User: How does an antibody grip a surface where glutamates crowd around neutral amides and a few hydrophobic side chains? That is the problem posed by a largely helical site on a DUF3862 domain-containing protein from the Bacillus cereus group.

Target: MTKAEFEQIQNDMTYEEVVQIIGSEGKLTSESTVADYTTKLYTWKCEGGLGANANITFQNNRVQSKTQFGLE

Starting Fv: VH: QVQLVQSGAEVKKPGSSVKVSCKASGGTFSISLSHWVRQAPGQGLEWIGRIILNSGLANYNQKFKGRATITADKSTSTAYMELSSLRSEDTAVYYCARLLLMSSKPKQYWGQGTLVTVSS VL: QIQLTQSPSSLSASVGDRVTITCSASSSDSLLYWYQQKPGKAPKAWIYYVSNLFSGVPSRFSGSGSGTDYTLTISSLQPEDFATYYCQQLDKRPFTFGGGTKVEIK

This is the structural model for those sequences.
């Protein structure tokens, strides 16, 4: 994932839409369900400095938040 | 209802370039993806690349890297695909497909196709 | 890149038959579309995310599968279903298609 791709990701996009932007699936790194709401955290390896990565949180298959480290 | 209208058929010589347009009309697009796919006569479908219409950010099938250029004009809701250094193997119908993002259900529309014939 | 292998490449069937088309991926895949294409026409999006029908697609069509193996099934073939069907994976660029399965009237 590039920084430009990361910037295109918006709240309320589905995981499948995010994959079409990034061009690959993420790795599911966390999943929890509370009161019938499922939250999934996906992690992508990214272009940039050593260990560059991005994390995108989905609630009921919609982007809730995104974070990154070291993207270029 | 959304319609995608592509530019007309073209006959090209080897070594030349072609630029195919794909204009959307009807409906409102805040964020969309425009995919390009081709089909050689009697053959299957092949993905060329896609562009995010709003940002102009494009990605390509590595097979076409260096020859394919996908661009967009968001003010006219038009995507373009240019293929350079044409060969006879590039003879195909070229399709655009538009995916609307952040809708309640996936919506995907296809243009009518543009026949590009490469012959001497 | 992920290769998709469709089977069979063609089949002949009668109106009313149950038809099953398979799509096998070279690696684990979970984001799969199906398309219907009639001669001289653009493809039509038919099934998204393995099993969900696009609007206007008759309920006799269904999709299933997981991992590397996926199917499209027509429960009772109708005259308007004679077409070529393609699978496409959306898991990893390039977003490849299967080779197609042509469905013909016997």
């Amino acid at each position: 994932m590039t920084k430009a791709e990361f910037e295109q990701i918006q709240n309320d996009m589905t995981y499948e839409e995010v994959v079409q932007i990034i061009g690959s699936e993420g790795k599911l790194t966390s999943e929890s369900t509370v009161a019938d709401y499922t939250t999934k955290l996906y992690t992508w390896k990214c272009e940039g400095g050593l260990g560059a990565n991005a994390n995108i949180t989905f609630q009921n298959n919609r982007v809730q938040s995104k974070t990154q480290f070291g993207l270029e | 209802q959304v319609q995608l209208v592509q530019s007309g058929a073209e006959v090209k010589k080897p070594g030349s370039s072609v630029k195919v347009s794909c204009k959307a009309s009807g409906g409102t697009f805040s964020i969309s993806l425009s995919h390009w796919v081709r089909q050689a006569p009697g053959q299957g479908l092949e993905w060329i690349g896609r562009i995010i219409l709003n940002s102009g950010l494009a990605n390509y099938n590595q097979k076409f890297k260096g020859r394919a250029t996908i661009t967009a004009d968001k003010s006219t809701s038009t995507a373009y695909m240019e293929l350079s250094s044409l060969r006879s193997e590039d003879t195909a119908v070229y399709y655009c497909a538009r995916l609307l993002l952040m809708s309640s259900k996936p919506k995907q529309y296809w243009g009518q196709g543009t026949l590009v014939t490469v012959s001497s | 890149q992920i290769q998709l292998t469709q089977s069979p490449s063609s089949l002949s069937a009668s109106v009313g038959d149950r038809v099953t088309i398979t799509c096998s991926a070279s690696s684990s895949d979970s984001l799969l579309y199906w398309y219907q294409q009639k001669p001289g026409k653009a493809p039509k999006a038919w099934i998204y995310y393995v099993s969900n029908l696009f609007s206007g697609v008759p309920s006799r069509f269904s999709g299933s599968g997981s991992g590397t193996d996926y199917t499209l099934t027509i429960s009772s073939l109708q005259p308007e279903d004679f077409a070529t069907y393609y699978c496409q994976q959306l898991d990893k660029r390039p977003f490849t298609f299967g080779g197609g399965t042509k469905v013909e009237i016997k």

Model: It has to cover the hydrophobic patches while offering partners to the polar groups it takes out of water. None of these binders has been made or tested, so all structures and binding effects are predictions.

Binder residues carry HC or LC for the heavy or light chain, and unprefixed residues are the target's. Numbering is sequential along each chain, not by an antibody scheme. Initially, both chains meet around Q20, with HC covering I21 and M13 and LC facing E16, G23 and E25. Each mutant is compared with the parent, the best design so far.

User: Does HC M102W/LC D91R show enhanced affinity over the parent?

Model: No, predicted affinity is greatly diminished. In the parent, HC M102 lies against Q10 and M13 and hydrogen-bonds through its backbone to E17. LC D91 pairs backbones with E25 despite their like charges. Arginine looks complementary there, but the mutant has no reliable pose, and either larger side chain could be responsible.

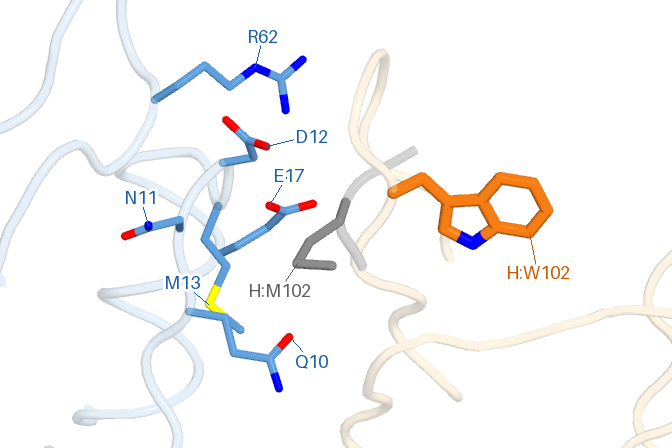
HC M102W beside target Q10, M13 and E17, with the old side chain gray, the new one orange and target residues blue. These views use one predicted model apiece and draw its polar contacts as dashes; the text follows the consensus of the predictions, so the two can differ.

User: Suppose someone swaps in HC L57A/LC F95Y. Is that an upgrade for binding?

Model: No, a predicted downgrade. HC L57 covers A4 and E5, while LC F95 rests on G23, where the absent side chain lets a ring approach the backbone. Alanine shortens one residue and tyrosine adds a hydroxyl to the other, but the mutant's placement is too uncertain to say which matters.

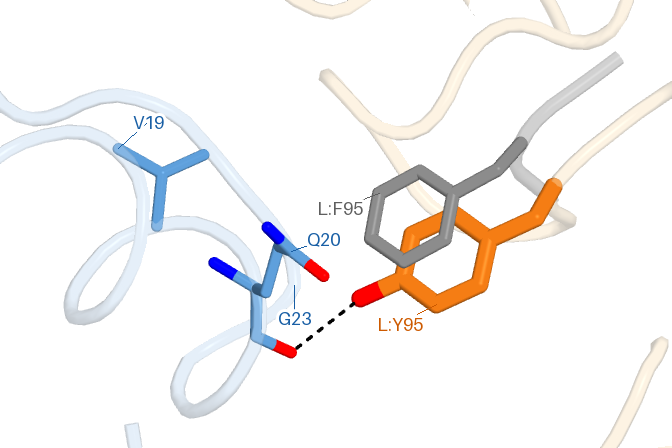
LC F95Y near target V19, Q20 and G23.

User: Quick check on HC H35Y/HC M102N: gain, loss, or wash?

Model: A predicted loss. HC H35 hydrogen-bonds to Q20, and the longer tyrosine may not reproduce that geometry. Asparagine also puts a polar group where HC M102 meets M13. No dependable pose emerges, and the effects cannot be separated.

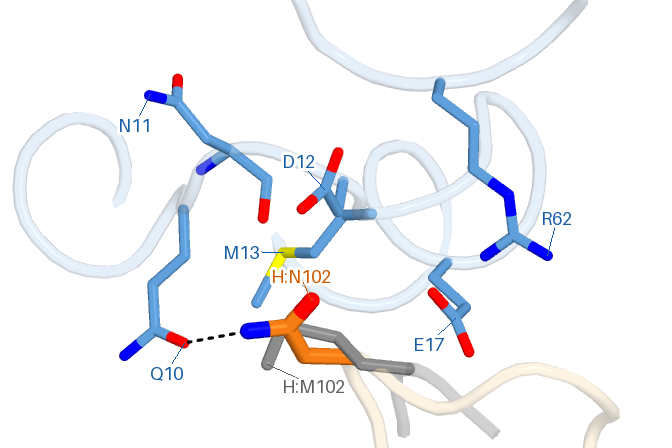
HC M102N near target Q10, M13 and E17.

User: Up, down, or flat: how does HC R50Y affect binding?

Model: Sharply down, by prediction. HC R50, in CDR-H2, hydrogen-bonds to the backbone of Q20 and I21. Arginine offers several donors, suiting the carbonyls exposed at a helix end. Tyrosine probably cannot replace that arrangement, though the mutant's own contacts are unresolved.

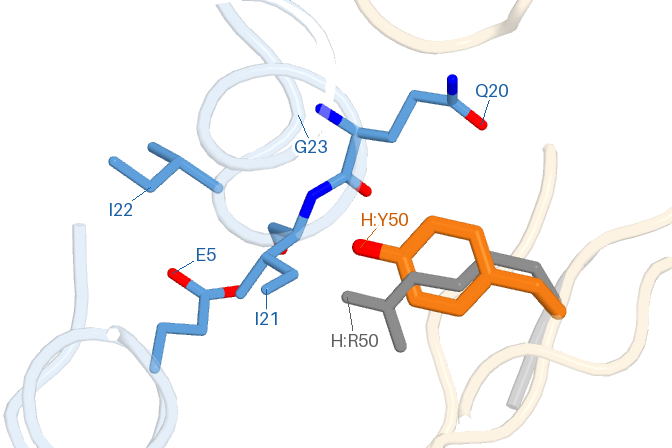
HC R50Y overlaid on the parent's pose, near target E5, Q20 and I21.

User: Is affinity enhanced with HC N59R/LC L31V?

Model: No, it is computed to be much diminished. HC N59 only grazes E5 and I21, whereas LC L31 sits against E16 and V19. Arginine might crowd the interface, or valine might fall short of the helix. Without a trustworthy pose, both remain guesses.

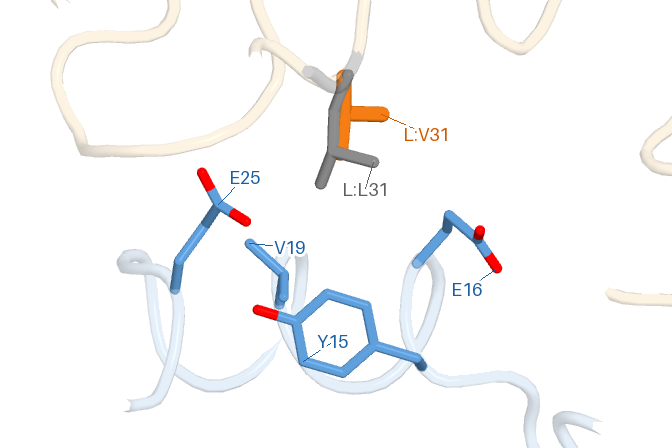
LC L31V overlaid on the parent's pose, near target Y15, E16 and V19.

User: Would HC I52W/LC L31W be an upgrade?

Model: No, a large predicted downgrade, with no settled binding position. HC I52 contacts Q8 and I21, and LC L31 contacts E16 and V19. Both aliphatic residues already reach the target, so a rigid indole may be too much at either position.

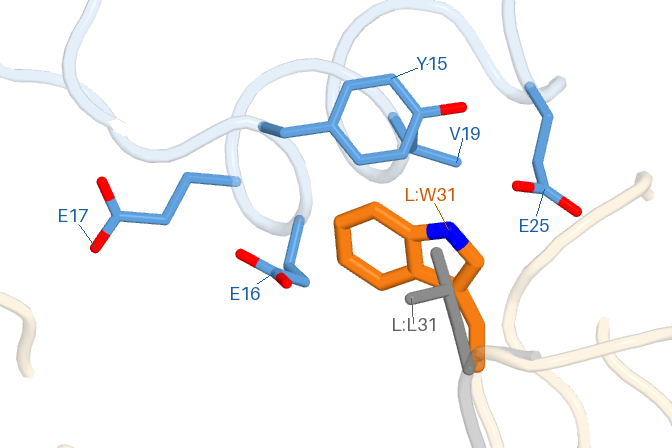
LC L31W overlaid on the parent's pose, near target E16, V19 and E25.

User: HC S55Q/LC L31Y: gain, loss, or wash?

Model: A heavy loss is expected. HC S55 skims Q8 in the parent, and the mutant cannot be placed reliably. Valine, tryptophan and tyrosine replacements of LC L31 all appear in much poorer mutants, suggesting that leucine's shape suits V19, but each comes with a second substitution.

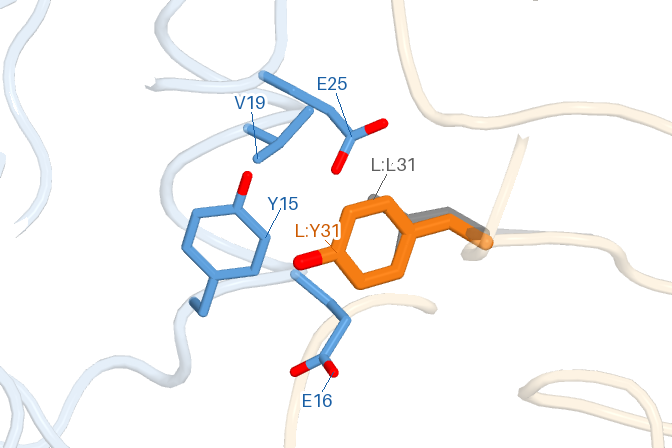
LC L31Y overlaid on the parent's pose, near target Y15, E16 and V19.

User: Does LC L90F send binding up, down, or leave it flat?

Model: Up, in the prediction, and this mutant becomes the parent. The CDR-L3 position contacts Q20 before and after, but a flat ring may support the glutamine better. Elsewhere, HC R50 now presses against I21, LC L31 reaches Y15, and HC S103 gains a backbone hydrogen bond to R62. The benefit may therefore involve a resettling of the whole interface.

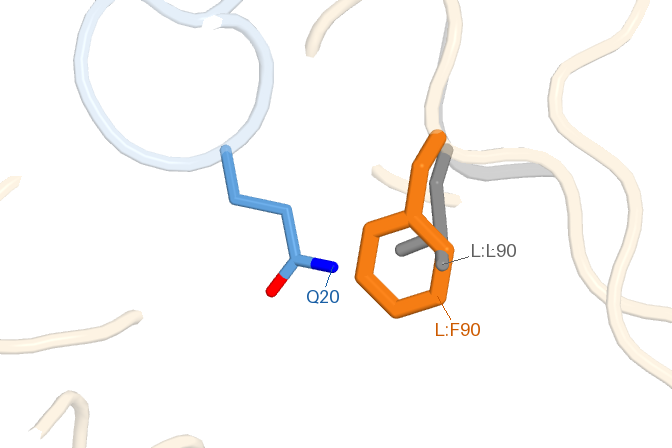
LC L90F beside target Q20.

User: Does LC Y48F show enhanced affinity?

Model: No, predicted affinity is comparable, so the parent stays. This framework tyrosine has no consistent target contact, and phenylalanine merely brushes E16. The hydroxyl appears to contribute little.

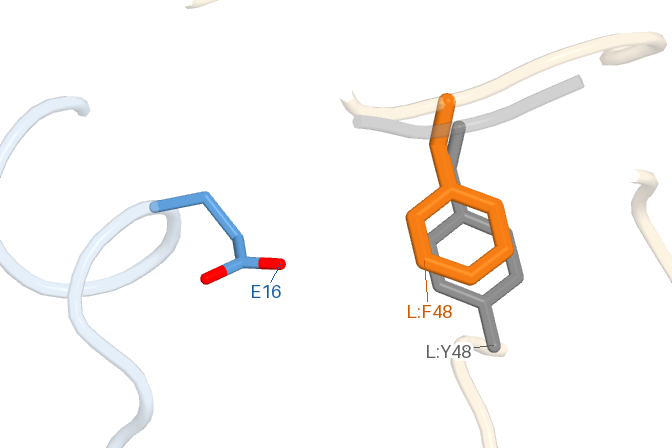
LC Y48F near target E16.

User: Suppose HC S55A/LC Y49N goes in. An upgrade?

Model: Yes, a predicted upgrade, and both substitutions carry forward. HC A55 trades serine's hydrogen bond to Q8, present in the current parent, for packing against it. LC N49 keeps tyrosine's contact with E16 and adds a hydrogen bond, as suits an amide beside a carboxylate.

HC R50 also gains a salt bridge to E5 and HC M102 contacts Q10, while packing of HC L57 on E5 and LC R93 on G23 is lost. Neither substitution can be credited alone.

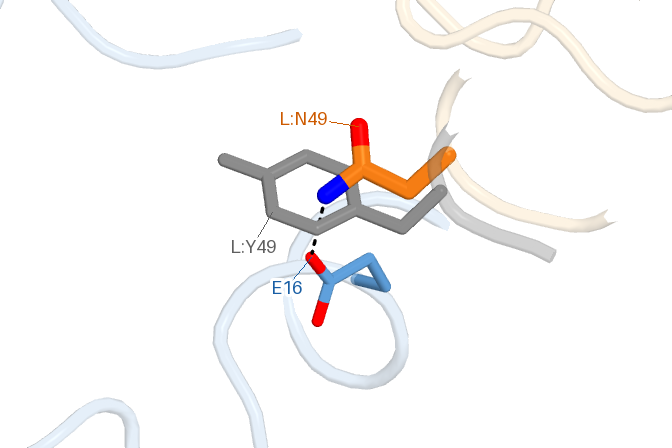
LC Y49N beside target E16.

User: Quick check on HC L33Y/HC L101V: gain, loss, or wash?

Model: A large computed loss. HC L33 covers Q20 and I21 at the centre of the site, and HC L101 leans on E17. Tyrosine could overfill the centre, or the shorter valine could leave a gap, but there is no credible pose to distinguish them.

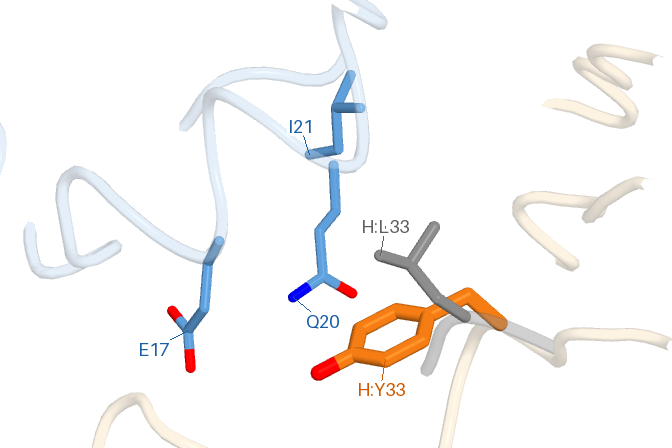
HC L33Y overlaid on the parent's pose, near target E17, Q20 and I21.

User: Up, down, or flat for LC F90L/LC D91Y?

Model: Down, as modelled. LC L90 only skims V19 and Q20, where the ring lies against Q20. LC Y91 removes the charge repulsion and keeps the backbone bond and packing with E25. Some contacts form elsewhere, but losses include the HC R50 salt bridge to E5 and HC L33 packing on I21. Undoing the favorable phenylalanine plausibly contributes, leaving tyrosine's own effect unknown.

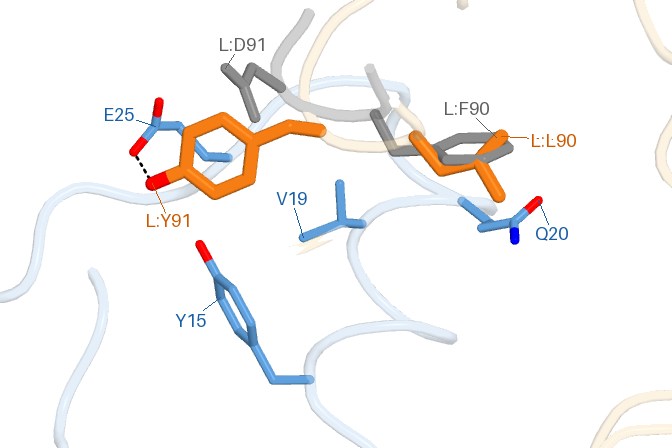
LC F90L/LC D91Y near target V19, Q20 and E25.

User: Does HC M102G enhance affinity over the parent?

Model: No, it is predicted to be comparable, and methionine stays. Glycine gives up packing on Q10 and M13 but preserves the backbone hydrogen bond to E17. Neighbouring HC L101 picks up M13 and I21, which may compensate. A side chain can touch the target and still be dispensable.

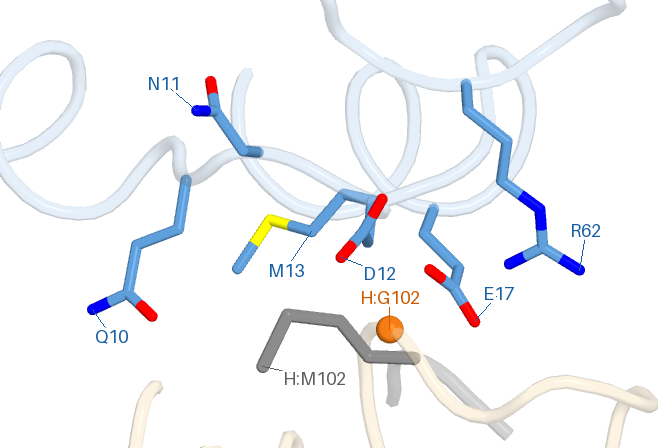
HC M102G near target Q10, M13 and E17.

User: Would swapping in HC L101Y/LC N49D be an upgrade?

Model: No, a severe predicted downgrade. Aspartate replaces the amide that hydrogen-bonds to E16 with a negative charge, which probably repels it. Tyrosine also adds bulk where HC L101 meets E17. The mutant's pose is uncertain, and either could contribute.

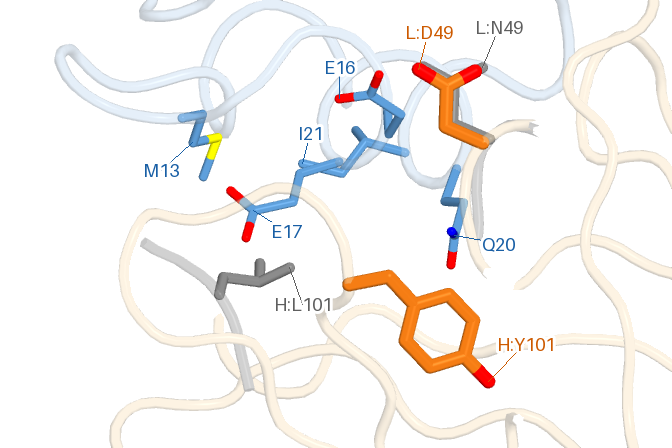
HC L101Y/LC N49D overlaid on the parent's pose, near target M13, E16 and E17.

User: Gain, loss, or wash with HC S34D/LC D91N?

Model: A predicted gain, making this the parent. LC N91 keeps aspartate's shape, packing and backbone bond with E25, while exchanging charge repulsion for another hydrogen bond. Packing also appears between HC H35 and Q20, HC L57 and E5, and LC R93 and G23. HC position 34 has no stable target contact with either residue. The contacts point to asparagine, though an indirect effect of HC D34 remains possible.

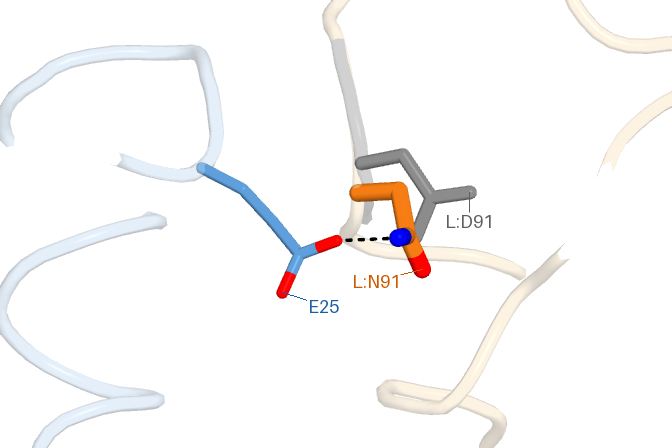
LC D91N beside target E25.

User: Up, down, or flat: what does HC L99D/LC F95H do?

Model: Far down, by prediction. HC L99 lightly touches E17 and Q20, and aspartate only brushes Q20, bringing negative charge toward an acidic surface. LC H95 scarcely reaches G23, whereas phenylalanine covers both Q20 and G23. Despite some new packing elsewhere, HC R50 loses its bond to the Q20 backbone, HC H35 its packing on Q20, and HC L33 its packing on I21. Together, the substitutions seem to loosen the centre.

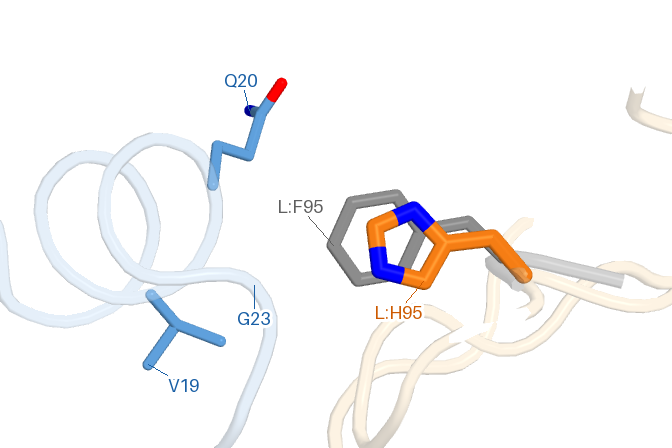
LC F95H near target V19, Q20 and G23.

User: Does HC M102H/LC F90L show enhanced affinity?

Model: No, computed affinity is diminished. HC H102 keeps the Q10, M13 and E17 contacts and adds a hydrogen bond to Q10, but drops D12. LC L90 still meets Q20, so the contacts offer no clear explanation. Losing the ring is a reasonable suspect, given its benefit when introduced alone.

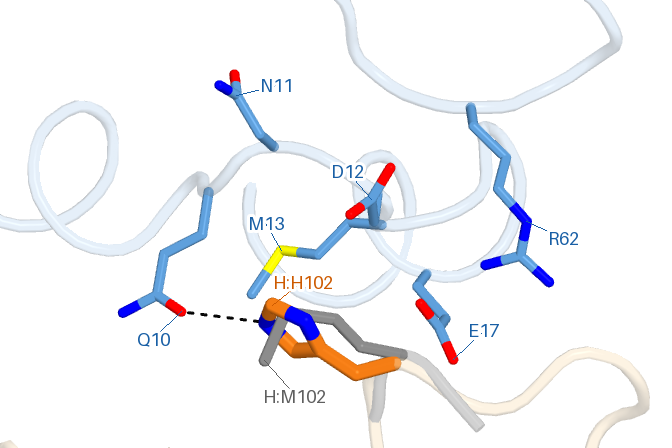
HC M102H near target Q10, D12, M13 and E17.

User: Which design comes out best overall?

Model: The one carrying HC S34D/HC S55A/LC Y49N/LC L90F/LC D91N. It is predicted to bind far better than the start, with a confidently modelled interface.

Its sequence: VH: QVQLVQSGAEVKKPGSSVKVSCKASGGTFSISLDHWVRQAPGQGLEWIGRIILNAGLANYNQKFKGRATITADKSTSTAYMELSSLRSEDTAVYYCARLLLMSSKPKQYWGQGTLVTVSS VL: QIQLTQSPSSLSASVGDRVTITCSASSSDSLLYWYQQKPGKAPKAWIYNVSNLFSGVPSRFSGSGSGTDYTLTISSLQPEDFATYYCQQFNKRPFTFGGGTKVEIK

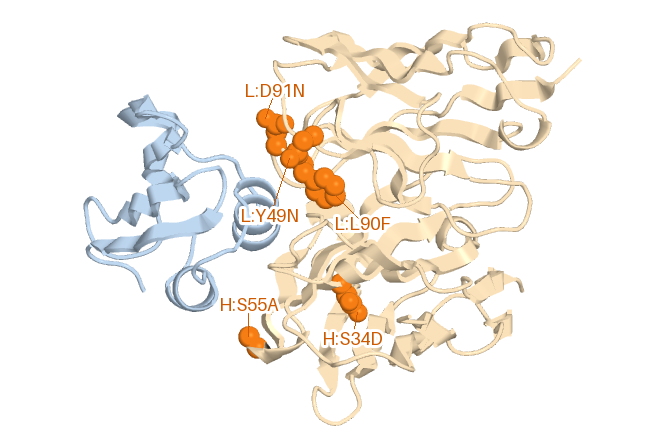
The final complex, with the target pale blue, the binder pale orange and side chains that differ from the start as orange spheres.

User: What does this target want from a binder?

Model: The predictions favor a close enclosure of Q20 and I21. Phenylalanines at LC 90 and 95 and aliphatic HC L33 and HC I52 supply packing, while HC H35 and LC Y33 hydrogen-bond to Q20. HC R50 engages the helix backbone and E5. That arginine and LC F90 have the clearest support, from single substitutions.

Around this centre, they favor neutral amides at LC 49 and 91 facing E16 and E25, leucines at LC 31, HC 57 and HC 101, and alanine at HC 55, although that evidence comes from paired substitutions. Backbone bonds to E17, G23, E25 and R62 complete the interface, and the HC 102 side chain appears optional.

The predictions argue against acids facing the glutamates, more polar rings at LC 95, and bulky aromatics in place of the aliphatic residues already fitted against the target's helices.